# Recognition of 6-carboxy-5,6,7,8-tetrahydropterin synthase by a nanobody

The starting design is a 119-residue nanobody that rests, mainly through CDR2 and CDR3, on strands of 6-carboxy-5,6,7,8-tetrahydropterin synthase and the neighboring helical and loop surface. All structures, and all verdicts on whether binding rises, falls or holds, are computed rather than measured.

Target sequence: MYAVEVRDHIMIAHSFKGAVFGPAQALHGATFVIDAAIMADTLDANAVVVDIGRAHEVLKGVLEPLNYKNLDTIPELAGKNTTTEFLTRHVYDRLAEAARDGKLGREGRDLKAIRVTISESHLARAWYEAPLWPGA

Starting design: ELQLVESGGGLVQAGGSLTVSCAASGFTLSDYNVGWSRQAPGKERELVAAINPDGYTHYADTVKGRFTISRDNAKNTLYLQMNSLKPEDTAMYYCAKIDFNEDGITYYWGQGTQVTVSG

Predicted structure:
Amino acid sequence: MYAVEVRDHIMIAHSFKGAVFGPAQALHGATFVIDAAIMADTLDANAVVVDIGRAHEVLKGVLEPLNYKNLDTIPELAGKNTTTEFLTRHVYDRLAEAARDGKLGREGRDLKAIRVTISESHLARAWYEAPLWPGA
Amino acid sequence: ELQLVESGGGLVQAGGSLTVSCAASGFTLSDYNVGWSRQAPGKERELVAAINPDGYTHYADTVKGRFTISRDNAKNTLYLQMNSLKPEDTAMYYCAKIDFNEDGITYYWGQGTQVTVSG
């Protein structure tokens, strides 16, 4: 299958609850690099999976509510540990919705899956990958 | 050492355009998160635009599509181009160095430049 991947960044602050997190229980800043891979079995008439410019715009729109924010103050995230793993699913869900709605500039049914990878540093990353159309 | 000096504010008619600029000294703009915040009378200070070292931009929903942040690395100067101005854009506009550290998000502000939109 084919994939096209676009990259963006967010700058955030957050804190975690639980003794296992040690110093991260205090409010701290983080820079996350987000890679979104859109996957399809076929190329379209222009020989692409989706337009990279459109994919970049959609990813930026999904990330904008998080960027330059204290995540602890965002109502839908309040009380949750916004770990790198947690955020991959959060971003995936919003990208998947956009893709299913055709906002990537291609029929959502023509796309197969999305993987969201978030790097907290060059030493470690987490990802979430799922099909856009589960079942069958 | 660190200084941020805003300029270019003034009175402009609704629907008009204005560019504000910020001369930075004591640090290299392109190495940091930098941006523009505004504060209208009786309101809290609001981040309206930011740019990171890699050139990625962020805009508040209230200004998206109307405002453009840019920087000139040779002049160490940050710009905010404001188009289609509305009376609700009336505010003091502050240039900011934005630090993400163990204390969370810390802003270092300039003195501000007043933008007033009439009509």

Numbering is sequential along each chain, and residues belong to the binder unless assigned to the target. Asn33, Leu47, Ala50, His58, Ile98 and Phe100 gather around target Tyr68. CDR2 covers target Asp8, His9 and Met11, CDR3 pairs with the backbone of target Gly29, and framework Lys64 forms a salt bridge with target Glu64. Each candidate is made from and compared with the current lead, initially this design.

## The target strands and the surroundings of target Tyr68

The first candidate combines Tyr56 to Val with Asn101 to Asp. Tyr56 in CDR2 lies against target Asp8 and His9, while Asn101 in CDR3 makes the backbone hydrogen bond to target Gly29. By prediction, this variant may well bind less tightly than the current lead. No reliable pose emerges, and either the lost ring or the added charge could be responsible.

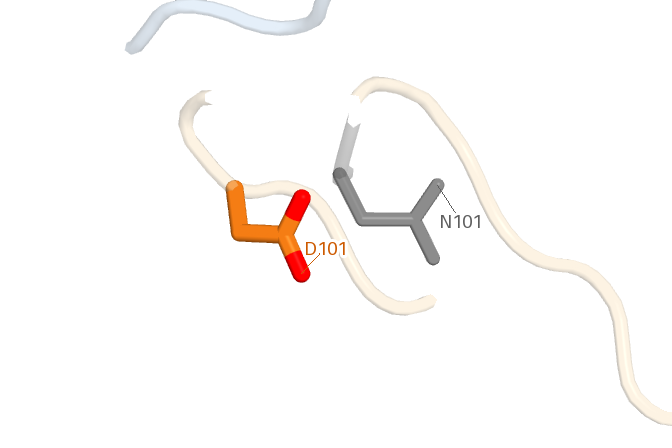
Asn101 to Asp, with the old side chain gray and the new one orange; target residues, blue in other close-ups, are too distant to appear. The close-ups each come from a single predicted structure, whose polar contacts are dashed; the description keeps to bonds found in a majority of the models.

Ile98 to Val shortens a CDR3 side chain that touches target Tyr68. Following this mutation, the modelled complex shows impaired binding. Its geometry is uncertain, but removing a methyl group plausibly loosens the fit around the ring.

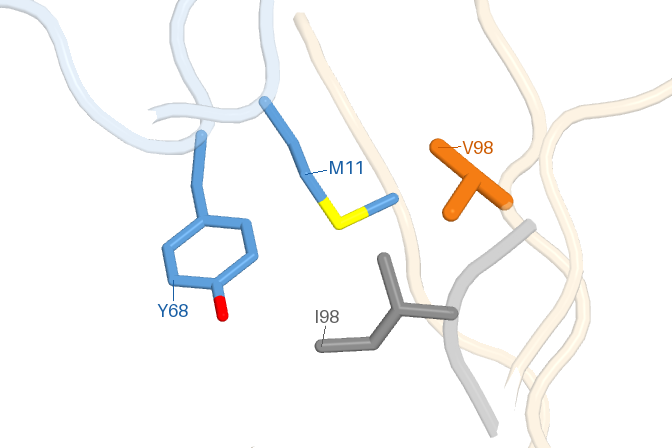
Ile98 to Val, with target Met11 and Tyr68.

Tyr59 to Gly in CDR2 and Tyr107 to Pro in CDR3 replace rings that only graze target Glu64 and Tyr68, respectively. The prediction here is weaker binding, with no dependable pose. Glycine frees a backbone and proline constrains it, so either may disturb the loops.

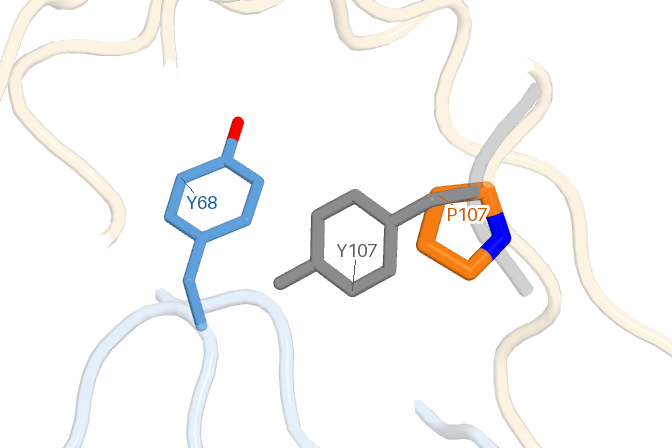
Tyr107 to Pro, laid onto the earlier pose beside target Tyr68.

Phe100 to Ile alters a CDR3 residue lying against target Met11, Ile12 and Tyr68. With isoleucine installed, the nanobody is expected to prove a far superior binder, and it becomes the current lead. Ile100 keeps target Met11 and meets target Gly29 and Ala30, while Ile105 trades target Lys69 for target Ile12. A compact, branched hydrocarbon seems to fit these strands better than a broad ring.

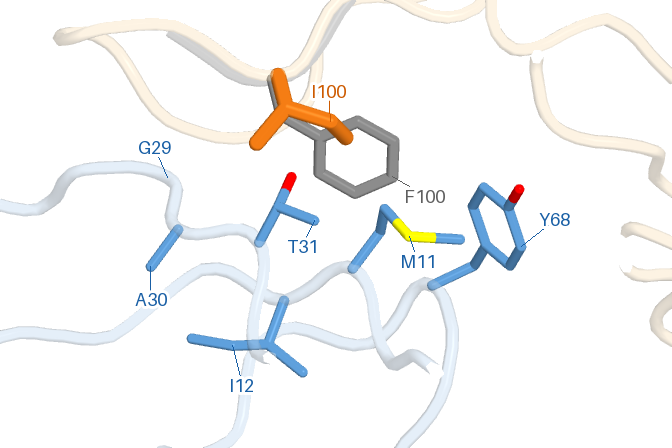
Phe100 to Ile, with target Met11, Ile12, Gly29, Ala30 and Tyr68.

Ala50 to Tyr enlarges a CDR2 residue in contact with target Tyr68. Judged by the calculation, this variant probably binds far worse. It cannot be placed reliably, perhaps because a ring overfills the space a methyl group occupies.

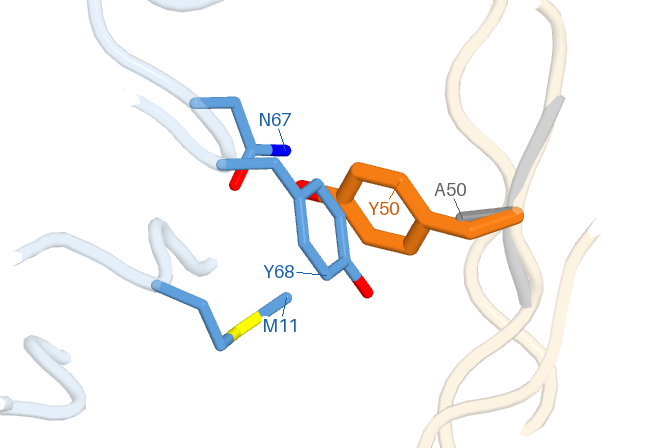
Ala50 to Tyr, laid onto the earlier pose with target Met11, Asn67 and Tyr68.

Tyr56 to Thr removes the ring beside target Asp8 and His9, and Glu102 to Gln neutralizes a CDR3 residue skimming target Leu27 and His28. Together, they may well weaken predicted binding. Thr56 retains only target His9, Gln102 stays peripheral, and Asn52 gains a hydrogen bond to target Tyr68. Reduced coverage of the strand is a plausible cause, though the mutations are not tested separately.

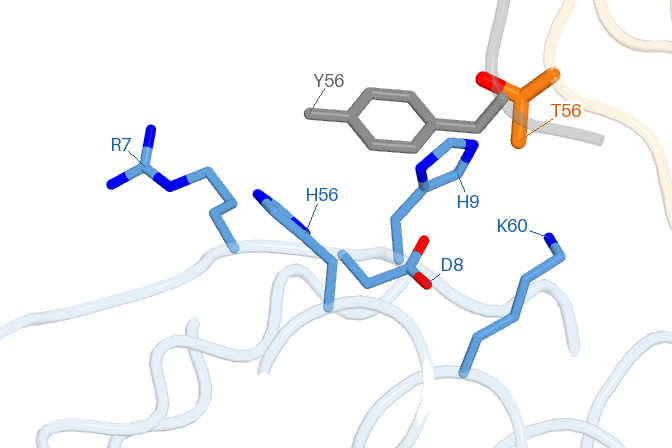
Tyr56 to Thr, with target Arg7, Asp8, His9 and Lys60.

## The CDR3 turn and the flanks of the site

Asn101 to Arg changes the residue whose backbone pairs with target Gly29. Following the mutation, computed binding is greatly impaired. The backbone bond survives, and Asn33 and Ile105 gain contact with target Met11, so the contacts do not explain the loss.

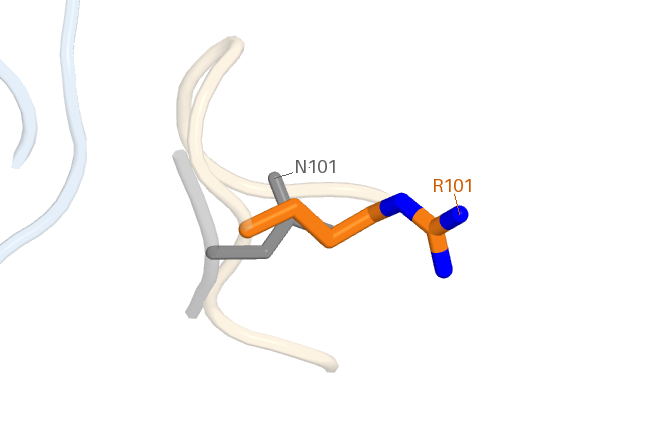
Asn101 to Arg, with no target residue near enough to draw.

Ile51 to Ser in CDR2 and Tyr107 to Trp both affect residues at the fringe of target Tyr68. The forecast is much weaker binding, without a trustworthy pose. Serine may deprive CDR2 of hydrophobic support, or tryptophan may crowd its neighbors.

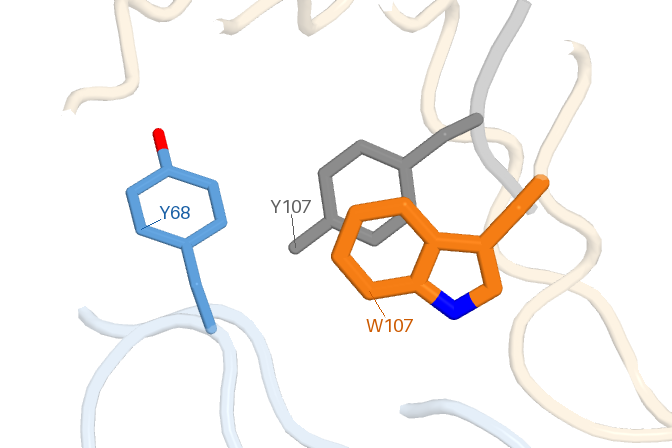
Tyr107 to Trp, with target Tyr68.

His58 to Tyr comes with Gly104 to Met. His58 in CDR2 rests on target Asn67 and Tyr68, while Gly104 in CDR3 brushes target Ala13 and the target stretch from Leu27 to Gly29. With both installed, the binder is expected to be far inferior. Its placement is unresolved, but added bulk at either site could obstruct a close approach.

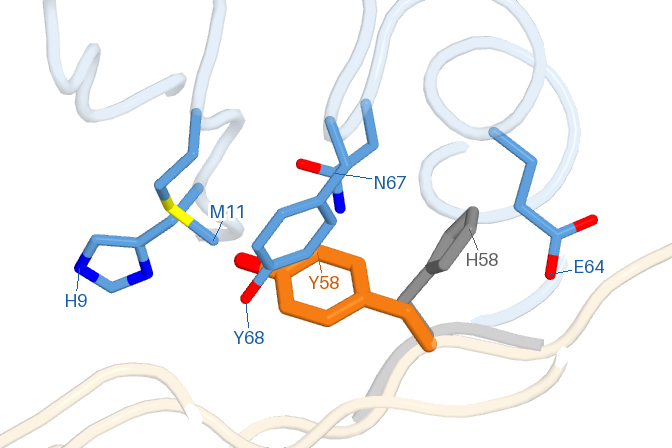
His58 to Tyr, laid onto the earlier pose with target Glu64, Asn67 and Tyr68.

Gly104 to Ser and Ile105 to Gly alter that same glycine and its neighbor, which touches target Ile12, Ala13 and Tyr68. This variant probably binds far worse, by the model's estimate. No firm pose results; lost hydrophobic contact and a distorted turn are both reasonable explanations.

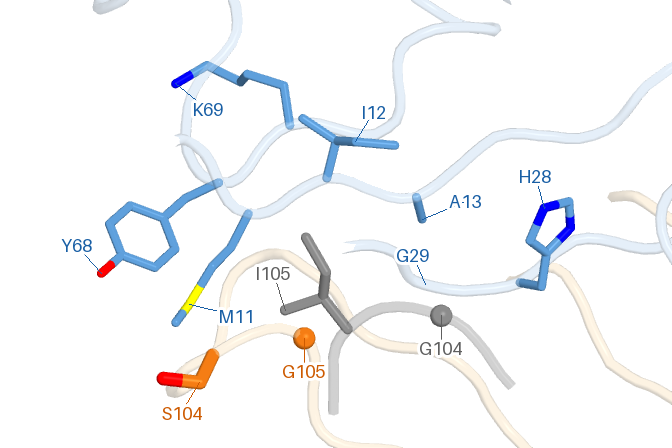
Gly104 to Ser and Ile105 to Gly, with target Ile12, Ala13, Gly29 and Tyr68.

Glu102 to Ser and Asp103 to Lys replace acidic CDR3 residues in glancing contact with target Leu27 and His28. The pair may well tighten predicted binding, and both pass into the current lead. The new side chains remain peripheral, while Tyr56 gains a hydrogen bond to the backbone of target Arg7. A less negative turn may suit this edge, although the local contacts offer no explanation.

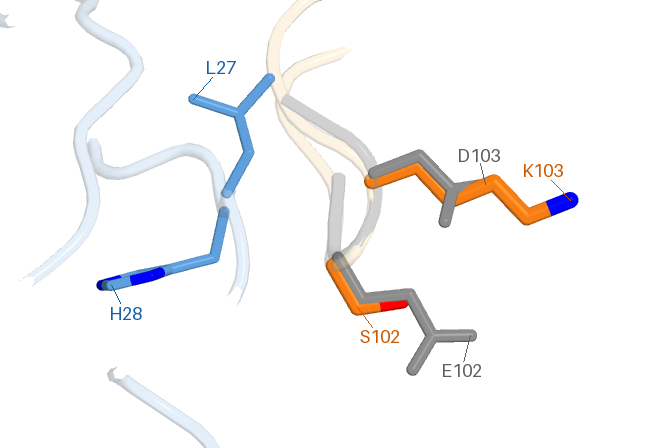
Glu102 to Ser and Asp103 to Lys, with target Leu27 and His28.

## The CDR2 face

Thr57 to Ser trims a residue whose backbone hydrogen-bonds to target Lys60. The resulting complex shows poorer computed binding. The bond persists, so the contacts give no reason; threonine's branching may help keep the backbone extended.

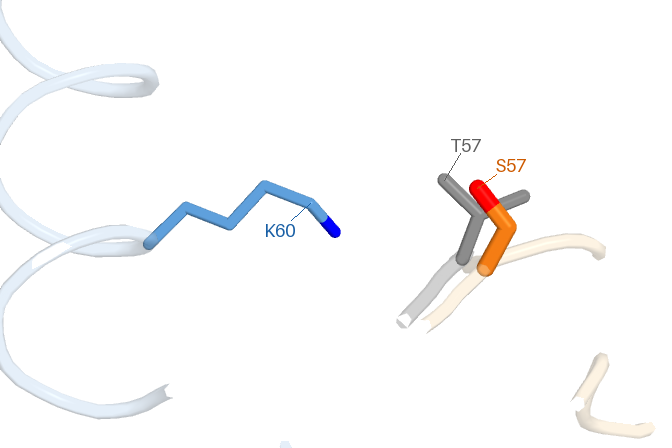
Thr57 to Ser, with target Lys60.

Tyr56 to Met replaces the residue that now lies along target Arg7, Asp8 and His9 and bonds to that arginine's backbone. Here the prediction is much worse binding. Methionine still touches target Asp8 and His9 but loses target Arg7, and Asn33 loses its hydrogen bond to target Tyr68. A flexible chain apparently cannot stand in for a flat ring with a hydroxyl.

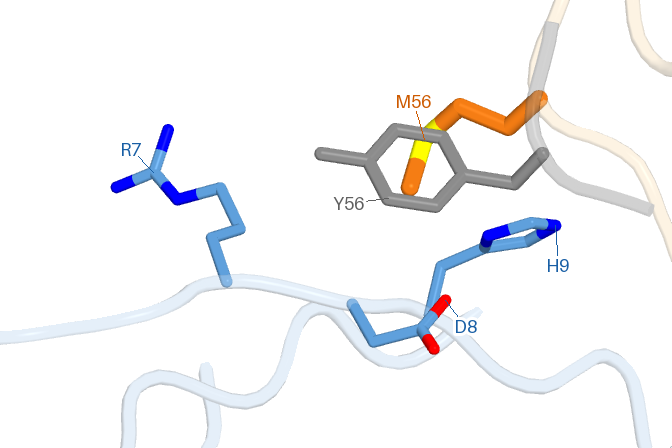
Tyr56 to Met, with target Arg7, Asp8 and His9.

Ala50 to Lys and Tyr107 to Phe change residues that touch target Tyr68 closely and faintly, respectively. With these installed, the nanobody is expected to prove an inferior binder. It adopts a different pose, with Lys50 against target Met11 and Phe107 against target Tyr68. As with tyrosine at position 50, a large side chain may not fit the original arrangement.

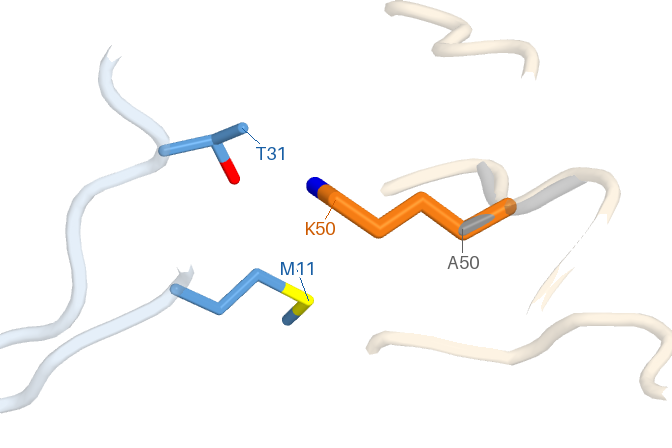
Ala50 to Lys, with the old binder laid onto the new pose beside target Met11 and Thr31.

Asn52 to Glu accompanies Ser102 to Gly. Asn52 now only skirts target His9, Met11 and Tyr68, as Ser102 does target Leu27 and His28. On the computed evidence this variant probably binds better, and it becomes the current lead.

Glu52 lies against target His9 and hydrogen-bonds to both it and target Tyr68, while Gly102 stays marginal. Tyr56 exchanges its bond to target Arg7 for one to target Asp8, and the bonds from Asn33 to target Tyr68 and Asp54 to target His9 disappear. Glutamate's longer reach plausibly lets it bridge strand and loop, though glycine may share the credit.

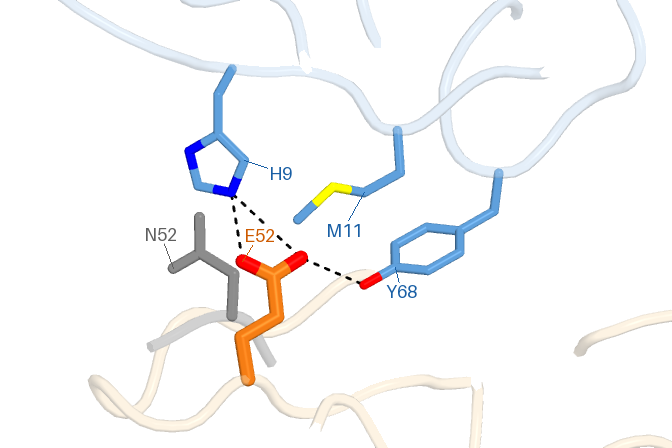
Asn52 to Glu, with target His9, Met11 and Tyr68.

## CDR3 along target Leu27 to Ala30

Ile100 to Trp enlarges the side chain seated on target Met11, Gly29 and Ala30. Taken alone, it may well make predicted binding far weaker. No convincing pose is found, but the result agrees with the phenylalanine comparison: this site seems ill suited to bulky aromatics.

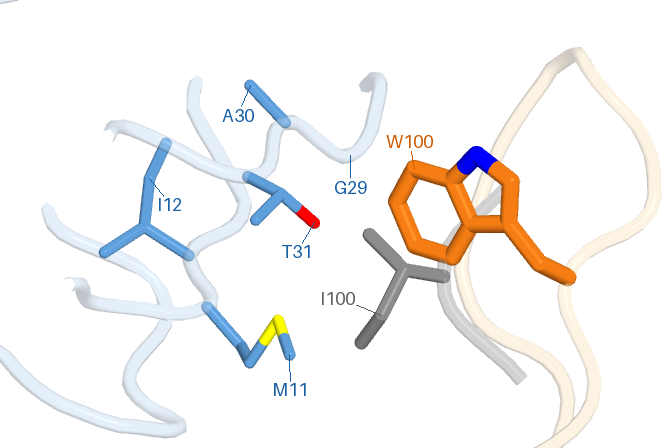
Ile100 to Trp, laid onto the earlier pose with target Met11, Gly29 and Ala30.

Lys103 to Gly strips a side chain from a residue that lightly meets target Leu27, His28 and Gly29. Following this mutation, modelled binding is impaired. Gly103 still grazes target Leu27 and His28, and so small a change in contact suggests that lost charge or added flexibility matters more.

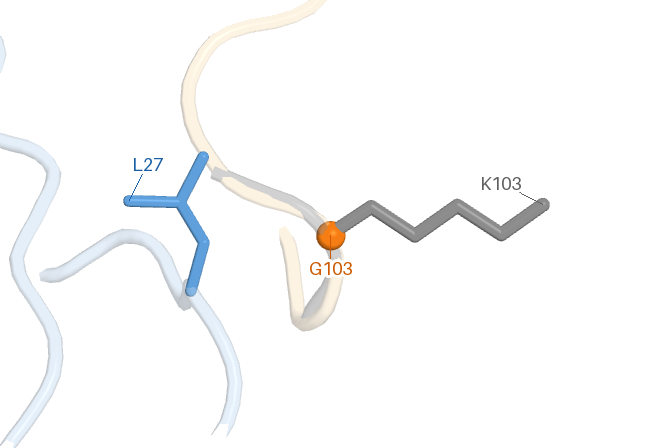
Lys103 to Gly, with target Leu27.

## The interface as a whole

The best design of the series carries Asn52 to Glu, Phe100 to Ile, Glu102 to Gly and Asp103 to Lys. Its interface is confidently modelled, and it is predicted to bind far better than the start.

Final design: ELQLVESGGGLVQAGGSLTVSCAASGFTLSDYNVGWSRQAPGKERELVAAIEPDGYTHYADTVKGRFTISRDNAKNTLYLQMNSLKPEDTAMYYCAKIDINGKGITYYWGQGTQVTVSG

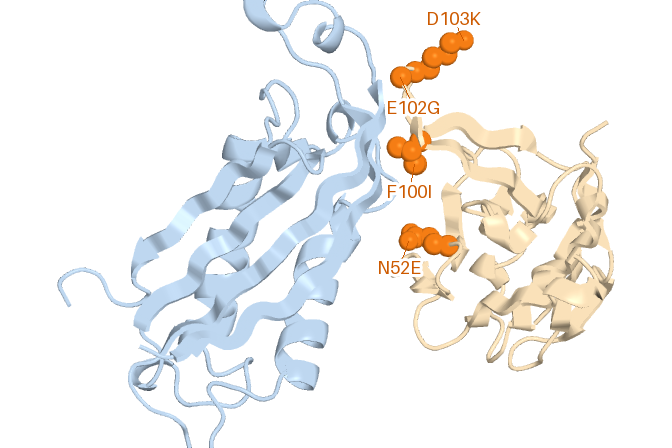
The final complex, with the target pale blue, the binder pale orange and side chains that differ from the start as orange spheres.

The predictions favor a close enclosure of target Tyr68 by Leu47, a small Ala50, His58, Ile98 and Ile105, with a branched aliphatic residue at position 100 against target Met11, Gly29 and Ala30. Around target Asp8 and His9, they favor tyrosine at 56 and glutamate at 52, the latter tested only alongside Gly102. Backbone hydrogen bonds from Thr57 to target Lys60 and Asn101 to target Gly29 complete the interface, together with the salt bridge from Lys64 to target Glu64.

The preferred CDR3 turn keeps Asn101 and Gly104, sheds its acidic residues and carries lysine at 103. The predictions argue against aromatics at 100, bulk at 50, arginine at 101, loss of the ring at 56, and even the removal of a methyl group at 57 or 98.